Mutating a minibinder against Acinetobacter TusB

The target was the sulfurtransferase complex subunit TusB from Acinetobacter.

Target sequence: MSTLFLIQSDFAATPHILNKLQSLYMQDDFIILMGEAVQFITDAFLQTLNKIYLLETDCDTLMNLDIKNIEIIQYQDFAKLCIQHTRCISLK

Starting binder sequence: GFVLEKDGGEIKLRDKDGYELIIEADSESSTLIISSNEDDYELETELEKEELVEAWDELWEVLKSVVDEFRGENIPLEKLVLIAKVIIERR

Computed backbone of the complex, before any changes:
């Protein structure tokens, strides 16, 4: 059983939240990075992962970055992920 | 599965067992309210008028898509509340 993590922290809290995420994360868990937290996409831990989901409405913060481990999703896909995972944890 | 209804400023999702999720838009106070008839799930948030319209339209389309795709499944209400809260709170 995999966990879906929703990272919803503001800019100031995100470094602490990413440390918490790293302690909870198990192989094959799913991560959706949202809002101001997206500015931390280059975090060393996050860049070790195969895939991180981002909402299309948050993509503007990635302008001029060449990040290879992201997948852009819409709210419909976000909703499917939430339903498909029994365990969803919001970190904010 | 859920039966999805839209009536004026209200979206209602009801399953076969009588559980309901209700989402209301109050344009005068610019709020969206999420409630349930079985549990005390309640979220009230104030939005600018343009944000209210955008949140309402997005929520309707997303919930419609989910109900259509998962028609034969029993979706827990807490999942629908989580989805709605994320869409609303990001405005």
């Amino acid at each position: 059983m995999s966990t879906l993590f929703l990272i919803q922290s503001d800019f100031a809290a995100t470094p602490h939240i990413l440390n918490k995420l790293q302690s909870l994360y198990m192989q094959d868990d799913f991560i959706i990075l949202m809002g101001e937290a997206v500015q931390f996409i280059t975090d060393a831990f996050l860049q070790t992962l195969n895939k991180i989901y981002l909402l299309e409405t948050d993509c503007d913060t990635l302008m001029n970055l060449d990040i290879k481990n992201i997948e852009i999703i819409q709210y419909q896909d976000f909703a499917k992920l939430c339903i498909q995972h029994t365990r969803c944890i919001s970190l904010k | 599965g859920f039966v999805l209804e839209k009536d004026g400023g209200e979206i209602k999702l009801r399953d076969k067992d009588g559980y309901e999720l209700i989402i209301e838009a109050d344009s005068e106070s610019s709020t969206l309210i999420i409630s349930s008839n079985e549990d005390d799930y309640e979220l009230e948030t104030e939005l600018e008028k343009e944000e209210l319209v955008e949140a309402w339209d997005e929520l309707w389309e997303v919930l419609k898509s989910v109900v259509d795709e998962f028609r034969g499944e029993n979706i827990p209400l807490e999942k629908l509340v989580l989805i709605a809260k994320v869409i609303i709170e990001r405005r």

All structures and changes in binding were computed predictions, not measurements.

The first candidate carried p.Arg90His, in the binder's second helix. Arg90 had rested against target Leu55 and Tyr75, hydrogen-bonded to Thr57 and Tyr75, and formed a salt bridge with Asp58. The mutation was predicted to be neutral, and the starting design remained the incumbent. Histidine touched target Met34 and Tyr75 and hydrogen-bonded to Asp58, perhaps compensating for the lost contacts.

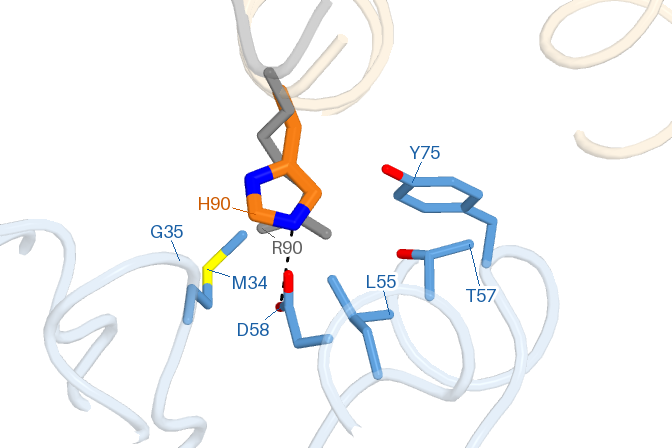
Binder p.Arg90His, with the old side chain in gray, the new one in orange, and target residues including Met34, Asp58 and Tyr75 in blue. In every panel, a dashed line is a polar contact in that particular model; the text goes by what most predictions agree on, which may be fewer bonds.

Next came p.Asn37Ser + p.Glu58Gln + p.Phe70Tyr. Loop residue Asn37 had no stable target contact; in the first helix, Glu58 touched target Tyr75, and Phe70 touched target Lys80 and Ile83. Predicted affinity was essentially unchanged, so the incumbent stayed. Both helix replacements kept their partners, consistent with conservative substitutions, although binder Val62 lost target Gln76.

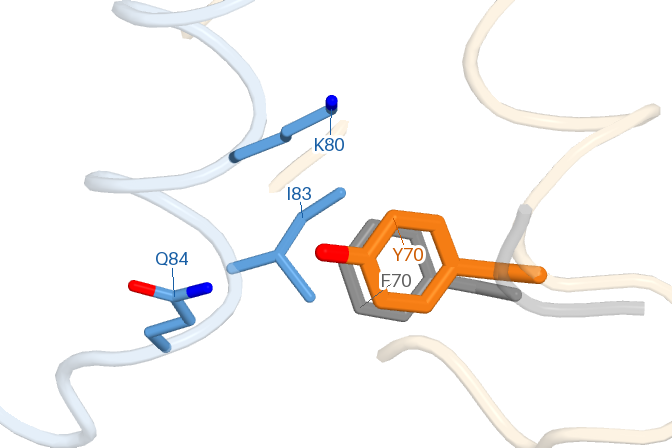
Binder p.Phe70Tyr beside target Lys80, Ile83 and Gln84.

The candidate p.Glu58Gln + p.Arg90Asn altered two binder neighbors of target Tyr75, including the arginine paired with target Asp58. Predicted affinity rose, and it became the incumbent. Gln58 still touched Tyr75, while Asn90 hydrogen-bonded to both Asp58 and Tyr75. A short amide may suit this polar site without needing a charge, though neither mutation was tested alone.

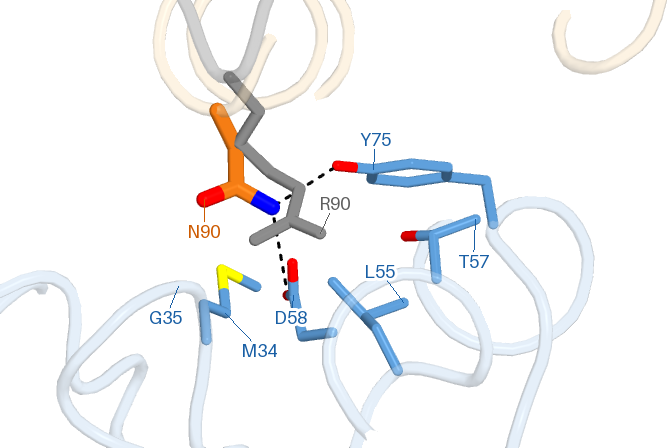
Binder p.Arg90Asn among target residues including Thr57, Asp58 and Tyr75.

In p.Gln58Glu + p.Glu61Gln + p.Glu89Lys, the old residues had respectively touched target Tyr75, grazed Gln76 and formed a salt bridge with Lys92. The combination was predicted to be deleterious and was dropped. Glu58 retained Tyr75, but Gln61 and Lys89 had no lasting partners, and binder Lys79 lost target Thr86. Reversing the charge facing Lys92 plausibly contributed.

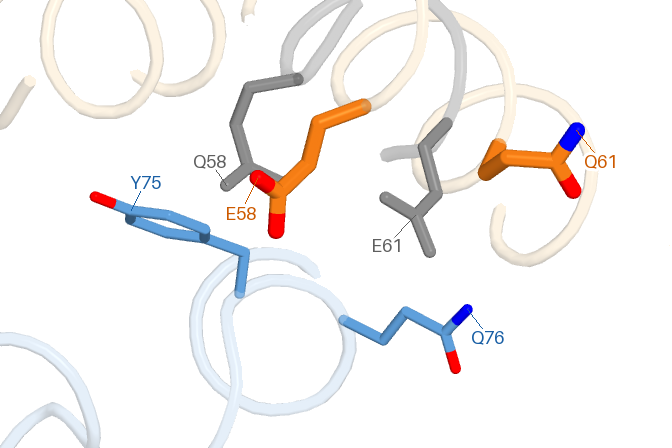
Binder p.Gln58Glu + p.Glu61Gln near target Tyr75 and Gln76.

The single mutation p.Ile88Val shortened a second-helix residue that made no persistent target contact. It was predicted to be beneficial and was carried forward. Val88 also stayed off the target, while binder Val62 regained target Gln76 and binder Lys79 stopped packing against target Thr86. These small shifts did not clearly explain the gain.

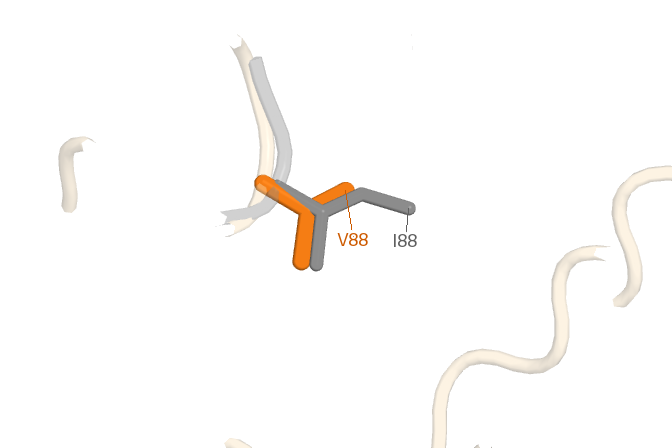
Binder p.Ile88Val, with no target residue near enough to show.

The next candidate was p.Gln58Asn + p.Val86Thr + p.Asn90Ala. Gln58 had touched target Tyr75, Val86 had nestled against target Met34 and Phe78, and Asn90 had hydrogen-bonded to target Asp58, Tyr75 and the Gly35 backbone. Predicted affinity fell sharply, and the incumbent stood. No reliable bound arrangement emerged. Placing a hydroxyl in a hydrophobic patch and removing the amide at 90 were both possible causes.

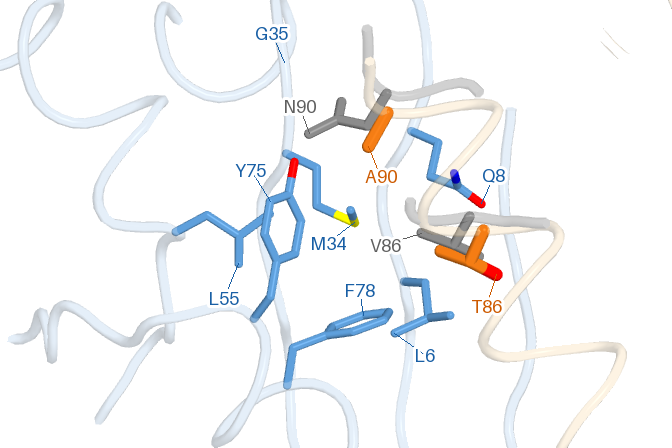
Binder p.Val86Thr + p.Asn90Ala with target residues including Met34, Gly35, Tyr75 and Phe78.

With p.Val62Gln + p.Lys79Arg, the binder exchanged a valine touching target Tyr75 and Gln76, and a lysine hydrogen-bonded to the backbone of target Cys82 and His85. The pair was predicted to be severely damaging and was discarded. The complex could not be modelled with confidence, so poor accommodation of the polar glutamine or bulkier arginine remained conjecture.

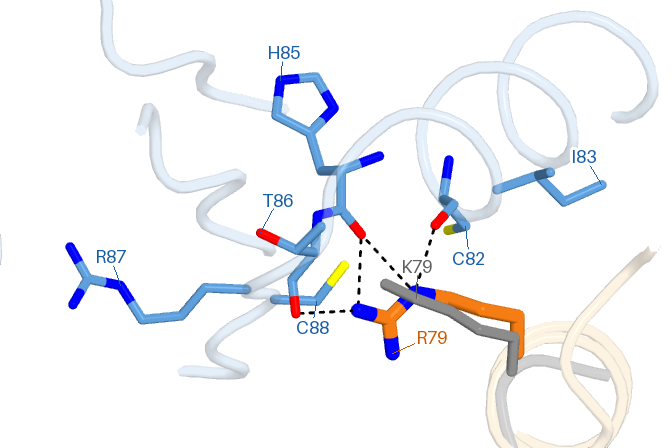
Binder p.Lys79Arg near target residues including Cys82, His85 and Thr86.

Then came p.Lys85Glu + p.Asn90Gln. Binder Lys85 had sat near the like charge of target Lys92, while Asn90 bonded to target Gly35, Asp58 and Tyr75. Predicted affinity fell, leaving the incumbent in place. Glu85 found no stable partner, and Gln90 only touched target Met34. Losing the asparagine's hydrogen bonds probably outweighed any relief of repulsion and the contacts gained elsewhere.

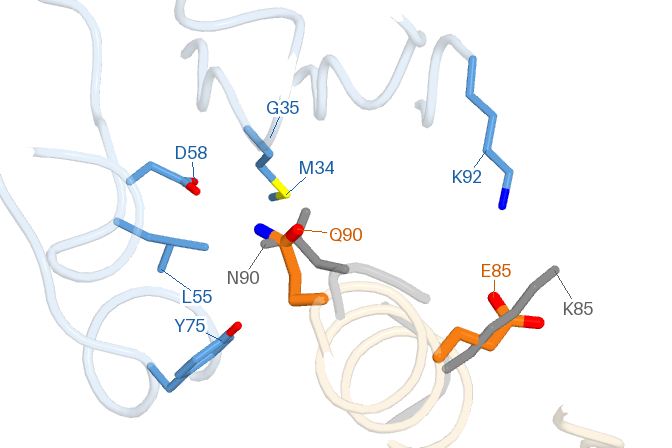
Binder p.Lys85Glu + p.Asn90Gln with target residues including Met34, Asp58, Tyr75 and Lys92.

In p.Gln58Asn + p.Glu69Gln + p.Ile83Leu, Gln58 had touched target Tyr75, Glu69 had formed a salt bridge with target Lys80, and binder Ile83 had lain among target Phe78, Ala79, Cys82 and Ile83. The set was predicted to be strongly deleterious and was not kept. Asn58 and Leu83 retained their partners, but Gln69 only brushed Lys80. The missing salt bridge may have mattered, as may leucine's different branching.

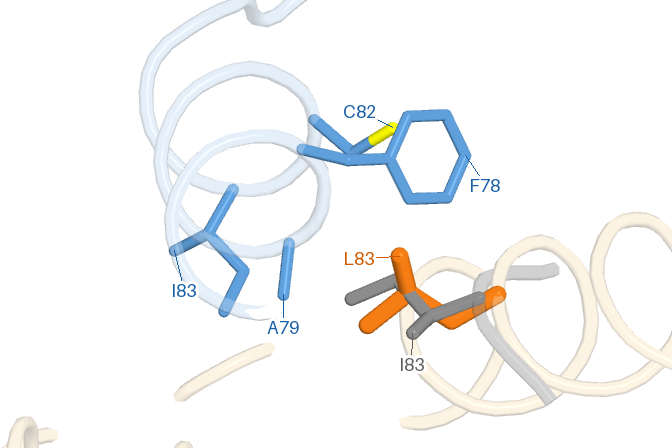
Binder p.Ile83Leu against target Phe78, Ala79, Cys82 and Ile83.

The candidate p.Val3Thr + p.Glu44Arg + p.Phe70Tyr changed two strand residues lacking stable target contacts and the ring touching target Lys80 and Ile83. It was predicted to be advantageous and became the incumbent. Tyr70 kept only target Ile83; binder Ile87 gained target Phe78, and binder Val62 lost target Gln76. Tyr70 had also appeared in a neutral candidate, so the source of the gain was unclear.

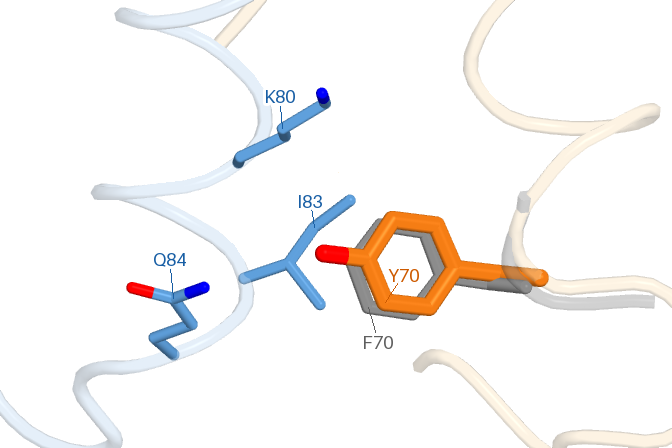
Binder p.Phe70Tyr with target Lys80, Ile83 and Gln84.

Both binder residues replaced in p.Gln58Phe + p.Val62Met had leaned on target Tyr75. Predicted affinity fell steeply, and neither mutation was retained. The new side chains still touched Tyr75, and Met62 reached target Gln76, but binder Ile87 lost target Phe78. The added bulk may have disturbed how the helices sat on the target.

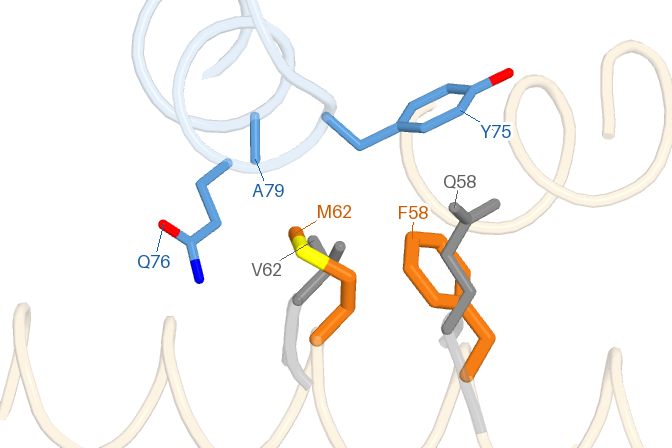
Binder p.Gln58Phe + p.Val62Met beside target Tyr75, Gln76 and Ala79.

Next, p.Ile87Arg replaced a side chain lying against target Tyr75 and Phe78. It was predicted to be highly damaging and was rejected. Arginine kept only Tyr75, which lost its contacts with binder Gln58 and Val62, and binder Val66 left target Ile83. A long, charged residue on this aromatic patch apparently unsettled the neighboring helix too.

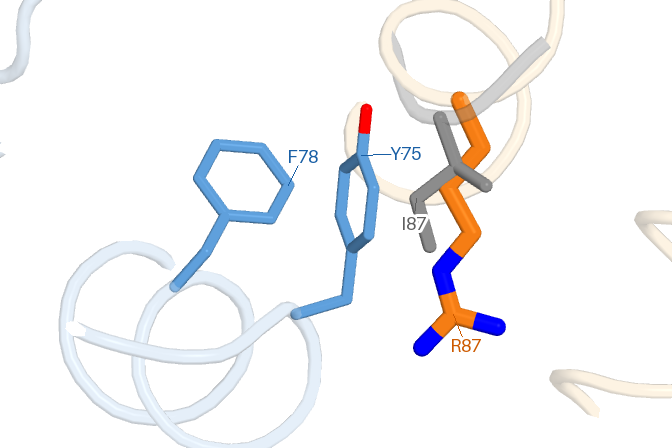
Binder p.Ile87Arg next to target Tyr75 and Phe78.

The mutation p.Lys79Leu replaced the lysine that bonded to the backbone of target Cys82 and His85 and touched target Cys82 and Ile83. A large fall in predicted affinity left the incumbent unchanged. Leucine preserved that packing but could not make the hydrogen bonds, and binder Leu82 lost target Cys88. The lysine's amino group therefore seemed to anchor the binder at the end of the target helix.

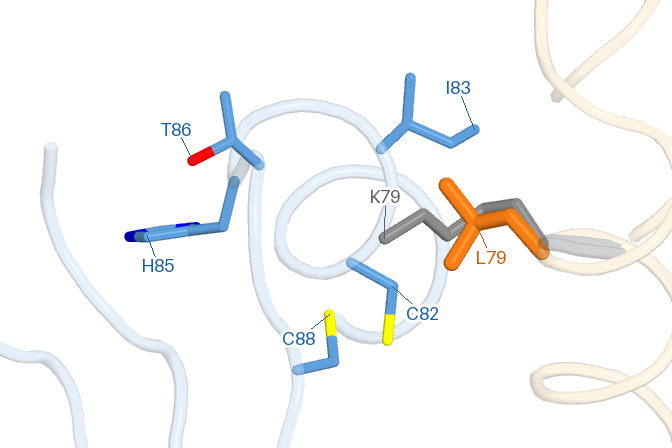
Binder p.Lys79Leu with target residues including Cys82, Ile83 and His85.

In p.Val86Met, the original valine had contacted target Gln8, Met34 and Phe78. The change was predicted to be strongly deleterious and was set aside. Methionine kept Gln8 and Phe78 and reached target Leu6 and Ser90, but lost Met34, while binder Glu89 lost its hydrogen bond to Gln8. The site appeared to prefer a compact hydrophobic residue.

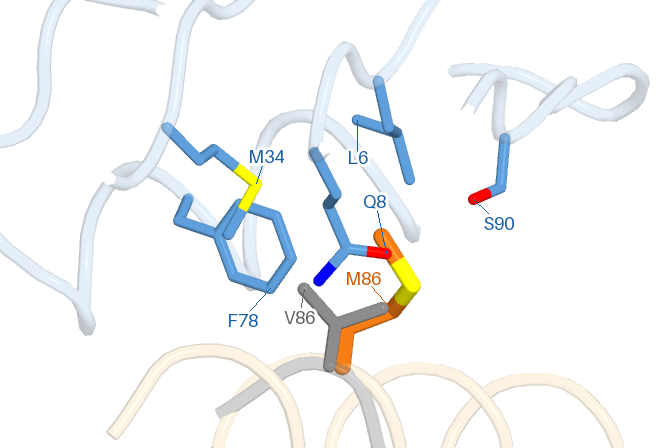
Binder p.Val86Met among target Leu6, Gln8, Met34, Phe78 and Ser90.

The candidate p.Glu20Thr + p.Gln58Met + p.Asn90His involved a strand residue without a stable target contact, the glutamine on target Tyr75, and the asparagine bonded to target Gly35, Asp58 and Tyr75. Predicted affinity fell, and the incumbent held. Met58 retained Tyr75. His90 bonded to target Gln8 and, through its backbone, to Tyr75, perhaps a poor exchange for the bonds to Gly35 and Asp58.

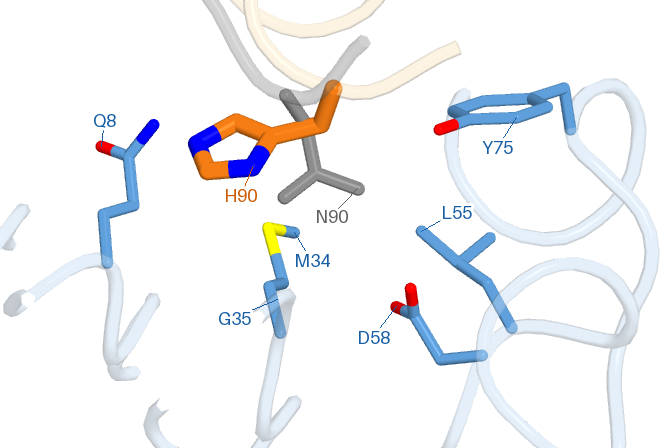
Binder p.Asn90His with target residues including Gln8, Gly35, Asp58 and Tyr75.

In p.Asp7Glu + p.Leu43Tyr + p.Ile75Val, only the binder's loop residue Ile75 had a steady partner, target Ile83. The combination was predicted to be beneficial and became the incumbent. Val75 kept that contact, and the two strand replacements gained none, so the interface contacts offered no explanation.

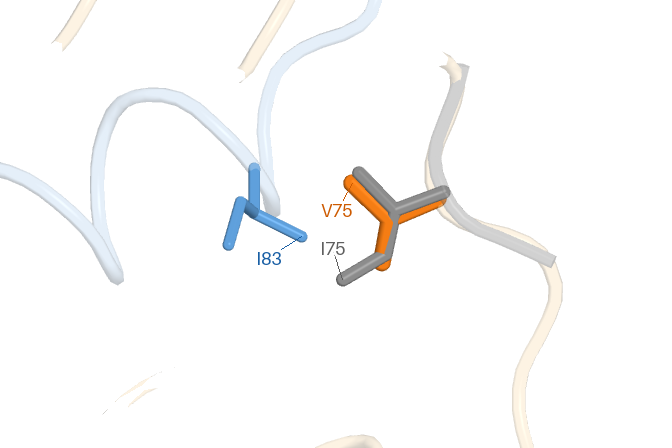
Binder p.Ile75Val beside target Ile83.

The candidate p.Val62Tyr + p.Leu82Phe + p.Ile87Gln replaced Val62 and Ile87, both on target Tyr75, and Leu82, on target Cys88. Predicted affinity fell sharply, and the set was discarded. Tyr62 moved to target Ala79, Phe82 added target Leu6, and Gln87 kept Tyr75, while binder Gln58 and Val66 lost their contacts. Crowding by the rings or polarity at 87 could have been responsible.

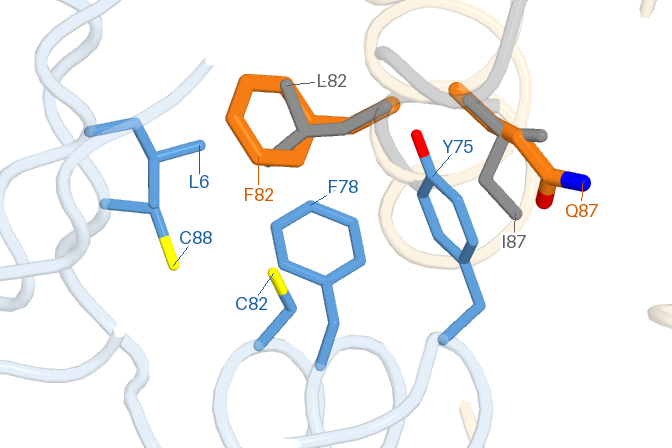
Binder p.Leu82Phe + p.Ile87Gln with target Leu6, Tyr75, Phe78, Cys82 and Cys88.

The best design carried p.Val3Thr + p.Asp7Glu + p.Leu43Tyr + p.Glu44Arg + p.Glu58Gln + p.Phe70Tyr + p.Ile75Val + p.Ile88Val + p.Arg90Asn. Its predicted affinity was far above that of the starting binder, and its interface was modelled with confidence.

Final binder sequence: GFTLEKEGGEIKLRDKDGYELIIEADSESSTLIISSNEDDYEYRTELEKEELVEAWDQLWEVLKSVVDEYRGENVPLEKLVLIAKVIVENR

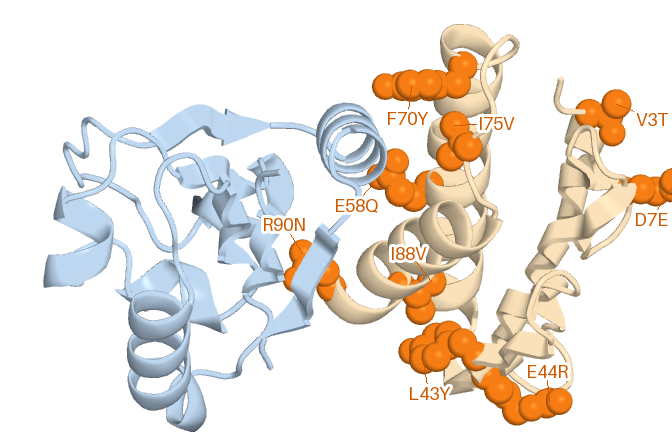
The final complex, with the target in pale blue, the binder in pale orange, and side chains that differ from the start as orange spheres.

Overall, the predictions favored a hydrophobic center of modest-sized aliphatic residues: binder Val62 and Ile87 on target Tyr75, binder Ile83 and Val86 around target Phe78, and binder Leu82 on target Cys88. Binder Val66, Tyr70 and Val75 covered target Ile83, and binder Gln58 flanked target Tyr75.

Around this center, the favored polar residues were a lysine at binder position 79 for the target's Cys82 and His85 backbone, an asparagine at 90 for target Gly35, Asp58 and Tyr75, and glutamates at 69 and 89 facing target Lys80 and Lys92. Single mutations supported the choices at 79, 86 and 87, whereas the other interface preferences rested on combined changes or contacts alone. The predictions argued against enlarging binder residues 62 or 86, making 87 polar or charged, and giving up the polar anchors, even when a replacement reached additional target residues.